# Minibinder substitutions against a phage head-tail adapter protein

Target, a phage head-tail adapter protein (possibly one domain of it): MINITKKLRHLVEVYGMSTTTNSLGENDSTPQLLKKAYCEIIPLNSSVKDGKANTENNQHQFKFTFRIKSIQGIKKDWFFLFEDLKYQVIYFNRDFKDNQFMEVFCIRTEE

Starting minibinder, 69 residues: SMEEKIHAFFQQVENPNLKMNFALMVVKGKASEKEIEEALKKFLEDEKEAKRLFEQFKELMKELMAANQ

Predicted starting complex, target first:
Amino acid sequence: MINITKKLRHLVEVYGMSTTTNSLGENDSTPQLLKKAYCEIIPLNSSVKDGKANTENNQHQFKFTFRIKSIQGIKKDWFFLFEDLKYQVIYFNRDFKDNQFMEVFCIRTEE
Amino acid sequence: SMEEKIHAFFQQVENPNLKMNFALMVVKGKASEKEIEEALKKFLEDEKEAKRLFEQFKELMKELMAANQ
């Protein structure tokens, strides 16, 4: 039996966006920590052997895999914080072959 | 809806690197035919599937660009 829980070993902070209205009636969208969740973080690499022109962008691309229950309600404006680095959600889908997992495609931002 | 069309297309893409490339094109709201072709050639060996996905994604991006004007 494969112990998939051991592959989901990275604990990340999950942030959503919250809209608040200040005393002046202005709406503001601010990050809100929703939870911490375990996941697997896999760097994505689109470069070929001699694909130097795009290597820097590809080093910023990651796939996060969560159990579906750990990431309920995910939206495209969410991000993850891990080791003080921000990973912005780009796209997500349920795993084709295993509905227990969510694949979340992220880009690491410099900010 | 445009969101449903995007999701339906991405259900056909299994390679995570290719899916990420397409996801970035969708977020930017634009992609040249050269960029689409290069991503498909890099990550997909089946020429028939690549041609089919190329036509589908090209049409999808055309609709997205029209919606975003």

The site on the target combines a strand surface, which includes Q61, K63, I90, Y91, N93, E103, F105 and I107, with loop residues such as L44 to D50 and F96. The starting binder meets it mainly through helix 2, at P16, N17, K19, M20 and L24, with further contacts from H7 and F10 in helix 1 and E14 in the connecting loop.

All structures and outcomes here come from computation, not from experiment. Each candidate is made from the baseline, meaning the best design so far, and is compared with it.

## 1. K19H

The predicted change in binding for K19H is a large decrease. In the baseline, this helix 2 lysine hydrogen-bonds to target N93 and lies against target F105. The histidine candidate cannot be placed reliably on the target, so its contacts are unknown. A short, rigid ring may be unable to serve both partners as the long, flexible lysine does. The binder keeps K19.

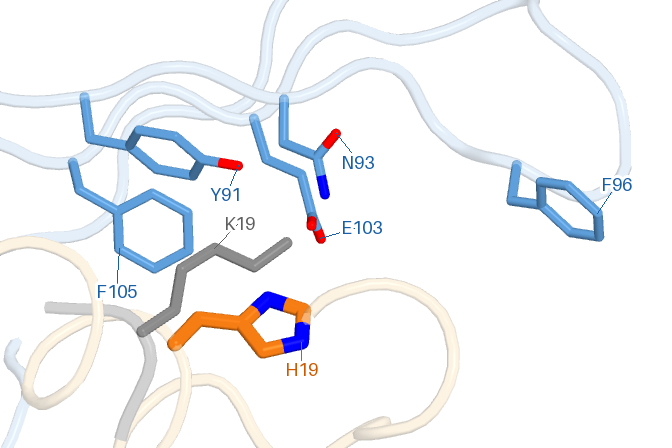
K19H is shown with the old side chain in gray, the new one in orange, and target Y91, N93, F96, E103 and F105 in blue. Dashes in these pictures mark polar contacts in a single prediction; the discussion ignores those that don't recur across predictions.

## 2. Q11M+M20Q

Following Q11M+M20Q, the modelled complex shows severely impaired binding. Binder Q11 in helix 1 only grazes target N93, whereas M20 in helix 2 nestles among target L44, Q61, I90 and F105. No dependable binding arrangement emerges for the candidate. A polar amide in that largely hydrophobic patch is a likely cause, although the two substitutions are not tested separately. Neither is kept.

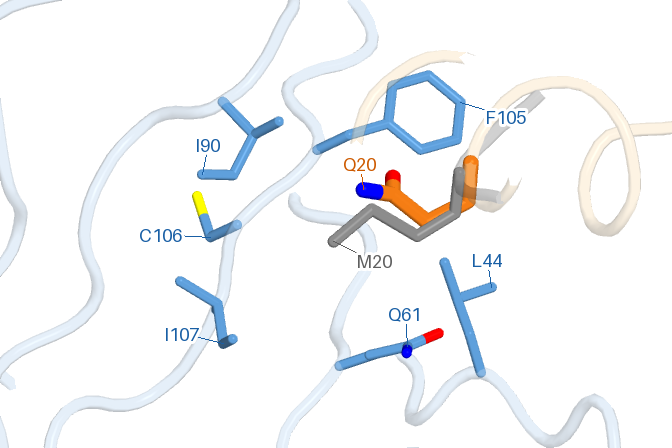
M20Q is overlaid on the baseline pose, among target L44, Q61, I90, F105 and I107.

## 3. N17M

The computed interface after N17M is plausibly far less stable. Binder N17, early in helix 2, forms a hydrogen bond with the backbone of target N45. Methionine has no equivalent polar group, and the candidate's position on the target becomes uncertain. This suggests that the asparagine helps fasten the helix to the target loop, and it stays in place.

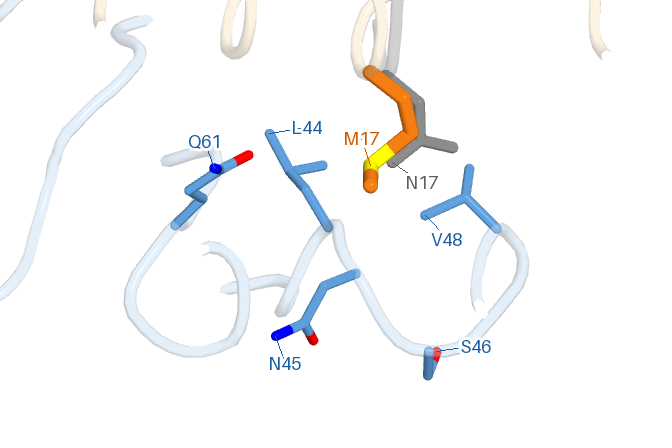
N17M is shown beside target L44, N45, S46, V48 and Q61.

## 4. P16E+L24I

P16E+L24I pushes predicted binding downward. Both positions are in helix 2, where P16 rests on target L44 and F105, and L24 on target I90. The new E16 retains F105, loses L44 and makes a salt bridge with target K63, but it also sits close to the negative charge of target E103. Binder I24 meets target I107 instead of I90, and the binder shifts on the site.

Repulsion and lost hydrophobic contact may outweigh the salt bridge, though either substitution could be responsible. The baseline is unchanged.

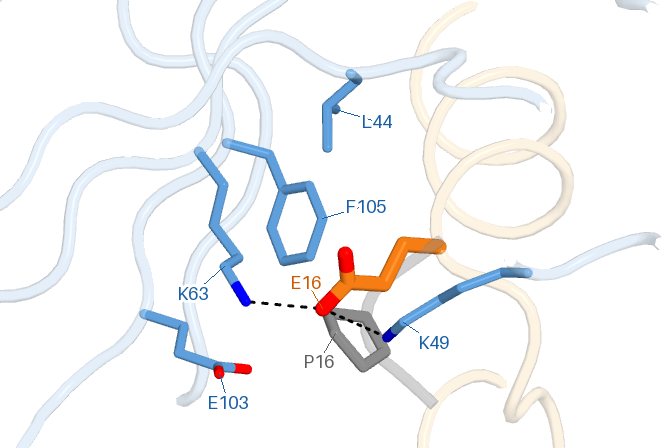
P16E is shown with target L44, K49, K63, E103 and F105.

## 5. M20E

With M20E, the binder is expected to bind much less tightly. Methionine's fit against target L44, Q61, I90 and F105 gives way to a complex that cannot be modelled with confidence. Burying a carboxylate among mostly nonpolar side chains costs it its surrounding water and offers little in return. That reading also fits candidate 2, which carries another polar residue here. M20 is retained.

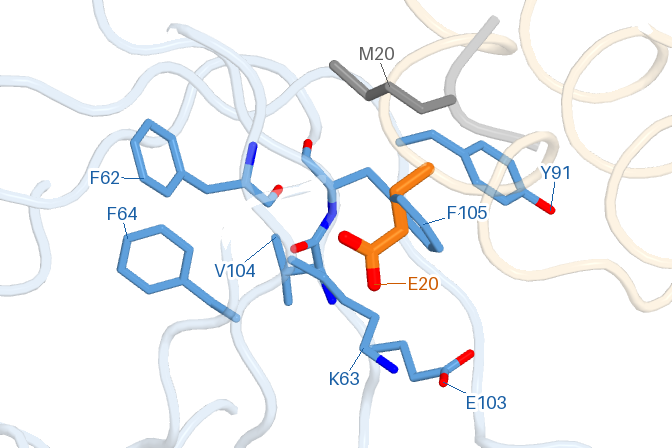
M20E is superimposed on the baseline pose, with target residues including K63, Y91, E103 and F105.

## 6. K19E

In the predictions, K19E appears to compromise binding heavily. The lysine's contacts with target N93 and F105 are again at stake, and no trustworthy placement is found for the candidate. Glutamate is shorter and could be repelled by the nearby target E103. Together with K19H, this points to a need for length and positive charge at binder position 19, so the lysine stays.

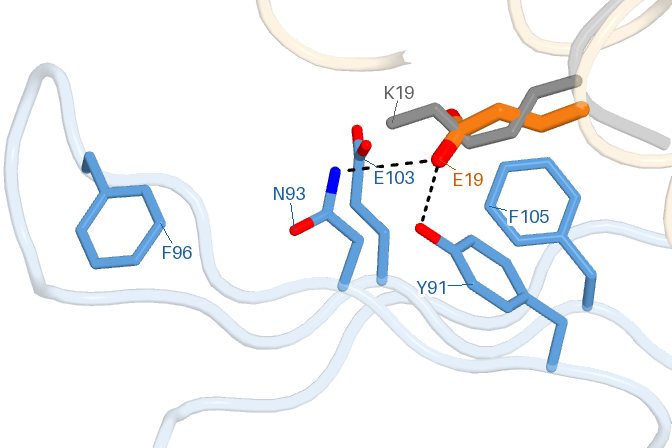
K19E is shown near target Y91, N93, F96, E103 and F105.

## 7. P16I

For P16I, the computed effect on binding is a steep drop. The proline touches target L44 and F105 from the start of helix 2. Isoleucine is also hydrophobic, yet it leaves the binder without a well-defined position. Proline's compact ring and restricted backbone may therefore matter more than hydrophobicity alone, which is compatible with candidate 4. The substitution is discarded.

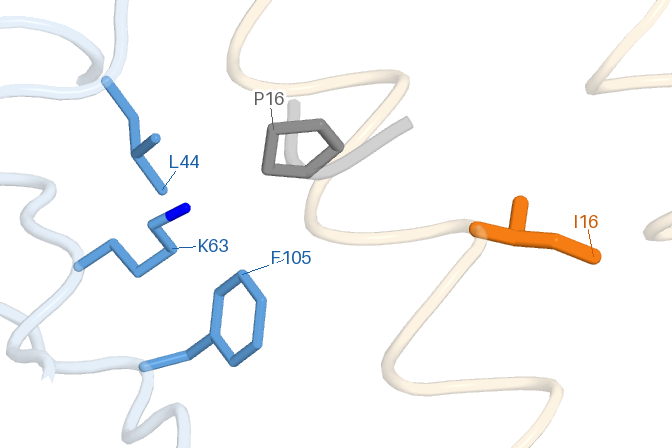
P16I is laid over the baseline pose, next to target L44, K63 and F105.

## 8. E14F+L24F

After E14F+L24F, the complex shows much weaker predicted binding. In the baseline, binder loop residue E14 leans on target F96, and L24 in helix 2 on target I90. The candidate's model is too uncertain to show where either new ring goes. Added bulk could crowd the interface or disturb the loop, but the loss cannot be assigned to one position. Both substitutions are dropped.

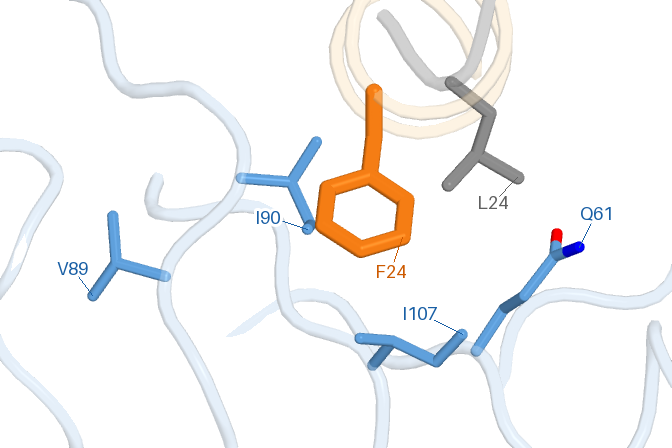
L24F is overlaid on the baseline pose, with target Q61, V89, I90 and I107.

## 9. A23H+K42I

A23H+K42I plausibly makes the modelled interface much less stable. Both original residues make only marginal contact: A23 in helix 2 with target I90 and Y91, and K42 in helix 3 with target S47 and V48. The candidate has no reliable docking position, and such light contacts do little to explain so large an effect. The starting design remains the baseline.

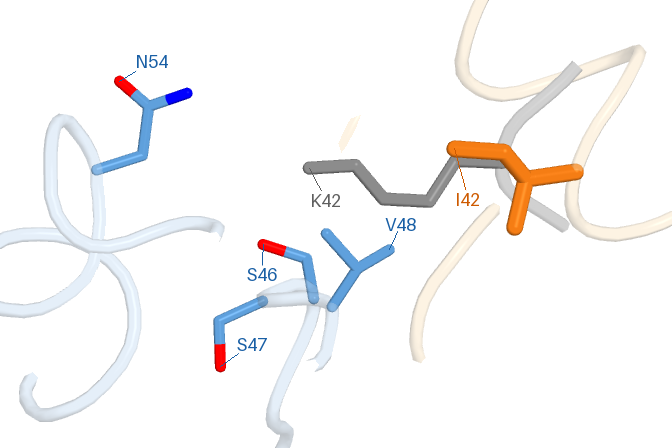
K42I is superimposed on the baseline pose, beside target S46, S47, V48 and N54.

## 10. F10L

F10L moves predicted binding upward. This helix 1 position lies against target Y91 both before and after the substitution. Elsewhere, binder N17 now packs against target N45 in addition to its hydrogen bond. The smaller leucine may preserve hydrophobic contact with the tyrosine while letting the binder settle more closely. F10L is carried forward as the new baseline.

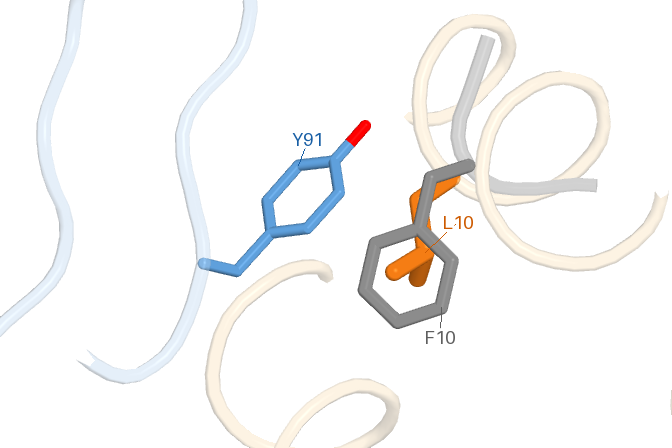
F10L is shown against target Y91.

## 11. K42E

With K42E, the binder is expected to hold the target less tightly. The helix 3 lysine brushes target S47 and V48, while the glutamate only brushes S47. Binder Q11 gains a hydrogen bond to target Y91, which evidently does not compensate. These contacts do not account for the decline, although a negative charge may be unwelcome beside the loop that carries target D50. K42 is kept.

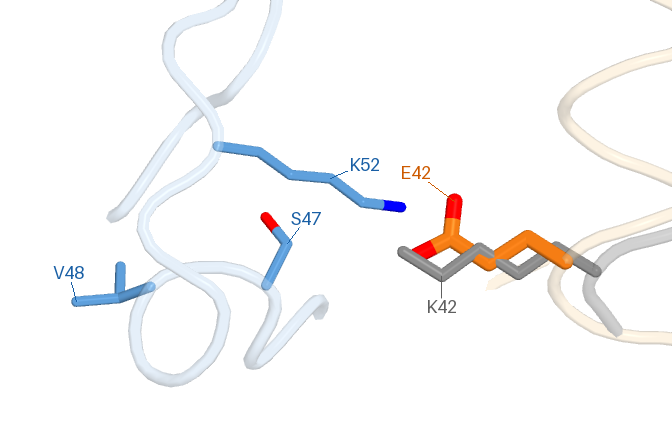
K42E is shown with target S47, V48 and K52.

## 12. L10Y

As modelled, L10Y appears to weaken binding greatly. Tyrosine contacts target Y91 just as leucine does, so the contacts alone give no explanation. Across the three residues compared at binder position 10, leucine is favored over both aromatics. A ring may fit less comfortably here, and tyrosine's hydroxyl may add a cost in space or desolvation. The baseline retains L10.

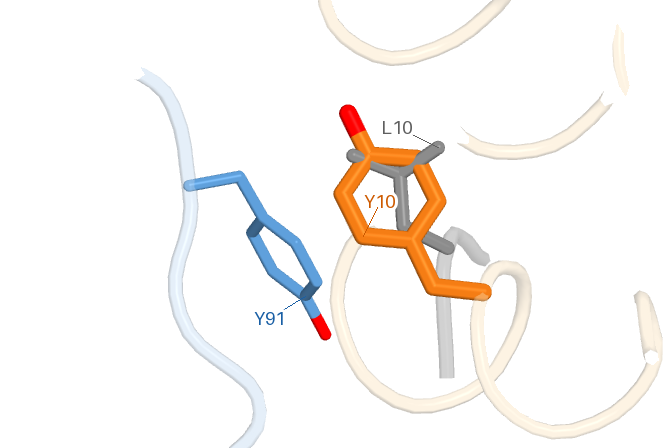
L10Y is shown next to target Y91.

## 13. N17L

The predicted result of N17L is a large fall in binding. Baseline N17 both rests against target N45 and hydrogen-bonds to its backbone, whereas the leucine candidate yields no credible bound arrangement. Leucine is close to asparagine in size but cannot make that bond. With N17M, this suggests that the polar amide is what counts, and N17 stays.

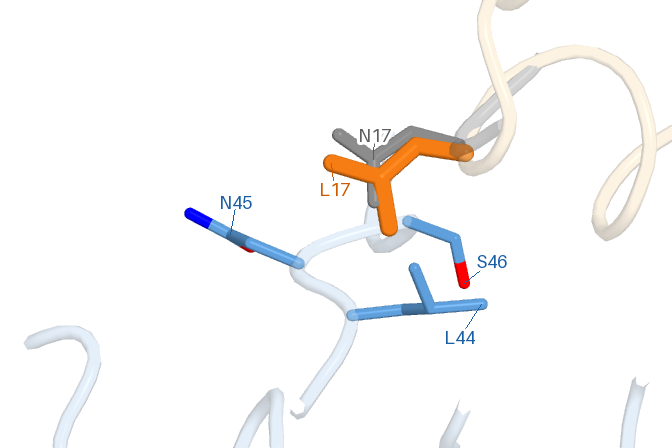
N17L is laid over the baseline pose, alongside target L44, N45 and S46.

## 14. E38R+F43G

Following E38R+F43G, the computed complex shows strongly impaired binding. Both positions lie in helix 3. Residue 38 has no persistent contact with the target as either glutamate or arginine. F43 lightly touches target N45, S46 and V48, and glycine loses even that.

The visible loss is small for such an outcome. Glycine might destabilize the helix or leave a cavity in the binder, but a contribution from the charge reversal cannot be excluded. Neither substitution is adopted.

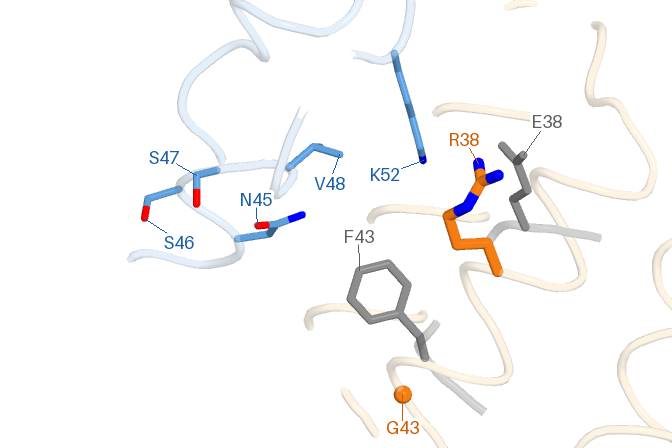
E38R+F43G is shown with target N45, S46, S47, V48 and K52.

## 15. L10A+Q11E

The predicted interface after L10A+Q11E is plausibly far less stable. In helix 1, L10 sits against target Y91, and Q11 skims target Y91, N93 and F96. The candidate's contacts cannot be read because its placement is unresolved. Alanine may be too short to reach the tyrosine, which would make leucine a useful middle size, but the new charge at position 11 could also be to blame. The baseline stands.

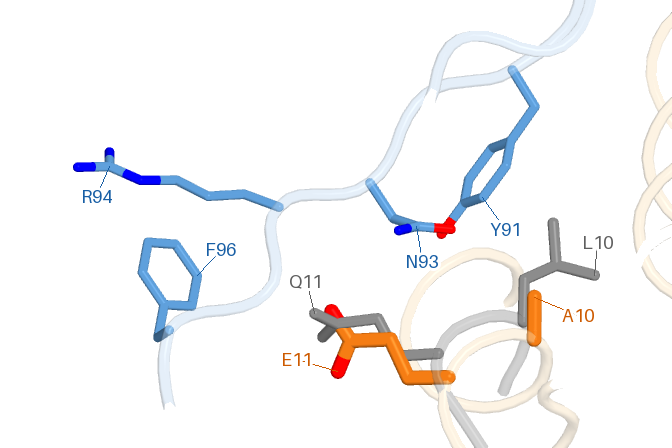
L10A+Q11E is overlaid on the baseline pose, near target Y91, N93, R94 and F96.

## 16. H7D+A23I

By computation, H7D+A23I appears to boost binding. In helix 1, D7 preserves the hydrogen bond that histidine makes to target Y91 but gives up contact with target N93. In helix 2, where A23 scarcely reaches target I90 and Y91, I23 packs against both and against target F105.

Other binder residues adjust. K19 gains a salt bridge with target E103 and loses contact with target Y91, M20 extends to target S46 and I107, and P16 leaves target F105. Isoleucine plausibly fills hydrophobic space that the more polar histidine of candidate 9 would suit poorly, although neither substitution is tested alone. Both are carried forward.

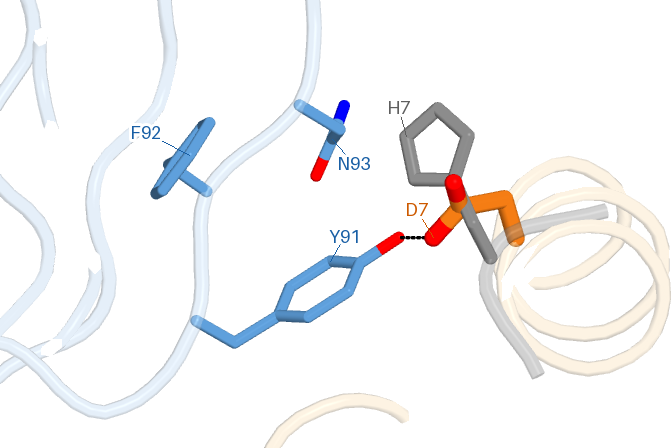
H7D is shown beside target Y91, F92 and N93.

## Final design

The best design overall is H7D+F10L+A23I. It is predicted to bind far better than the starting minibinder, and its interface is modelled with confidence.

Final sequence: SMEEKIDAFLQQVENPNLKMNFILMVVKGKASEKEIEEALKKFLEDEKEAKRLFEQFKELMKELMAANQ

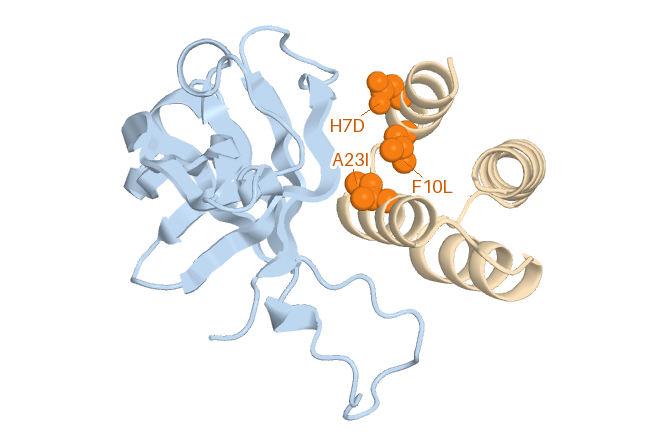
The whole final complex is shown with the target in pale blue, the binder in pale orange and the side chains of H7D+F10L+A23I as orange spheres.

## What the target wants from a binder

The predictions favor a helix that lays nonpolar side chains across target L44, I90, F105 and I107. In binder helix 2, that means a compact proline at 16, methionine at the central position 20 and, on the evidence of a paired substitution, isoleucine at 23. Polar anchors flank this patch. Binder N17 and N21 hydrogen-bond to the backbone of target N45 and S46 respectively, while the long, positive K19 reaches target N93 and E103.

Around target Y91, the favored partners are a medium-sized aliphatic residue at binder position 10 and a hydrogen-bonding one at 7, with Q11 resting on target F96 nearby. Helix 3 covers the target loop in the final model: binder E38 and K42 contact target V48, K42 forms a salt bridge with target D50, and binder F43 lies on target S46 and S47.

The predictions disfavor glutamate at binder positions 19, 20 or 42, histidine at 19, hydrophobic replacements for N17, isoleucine at 16 and aromatic rings at 10, especially tyrosine. Glutamate at 16, glutamine at 20, phenylalanine at 24, alanine at 10 and glycine at 43 also call for caution, though each is seen only alongside a second substitution.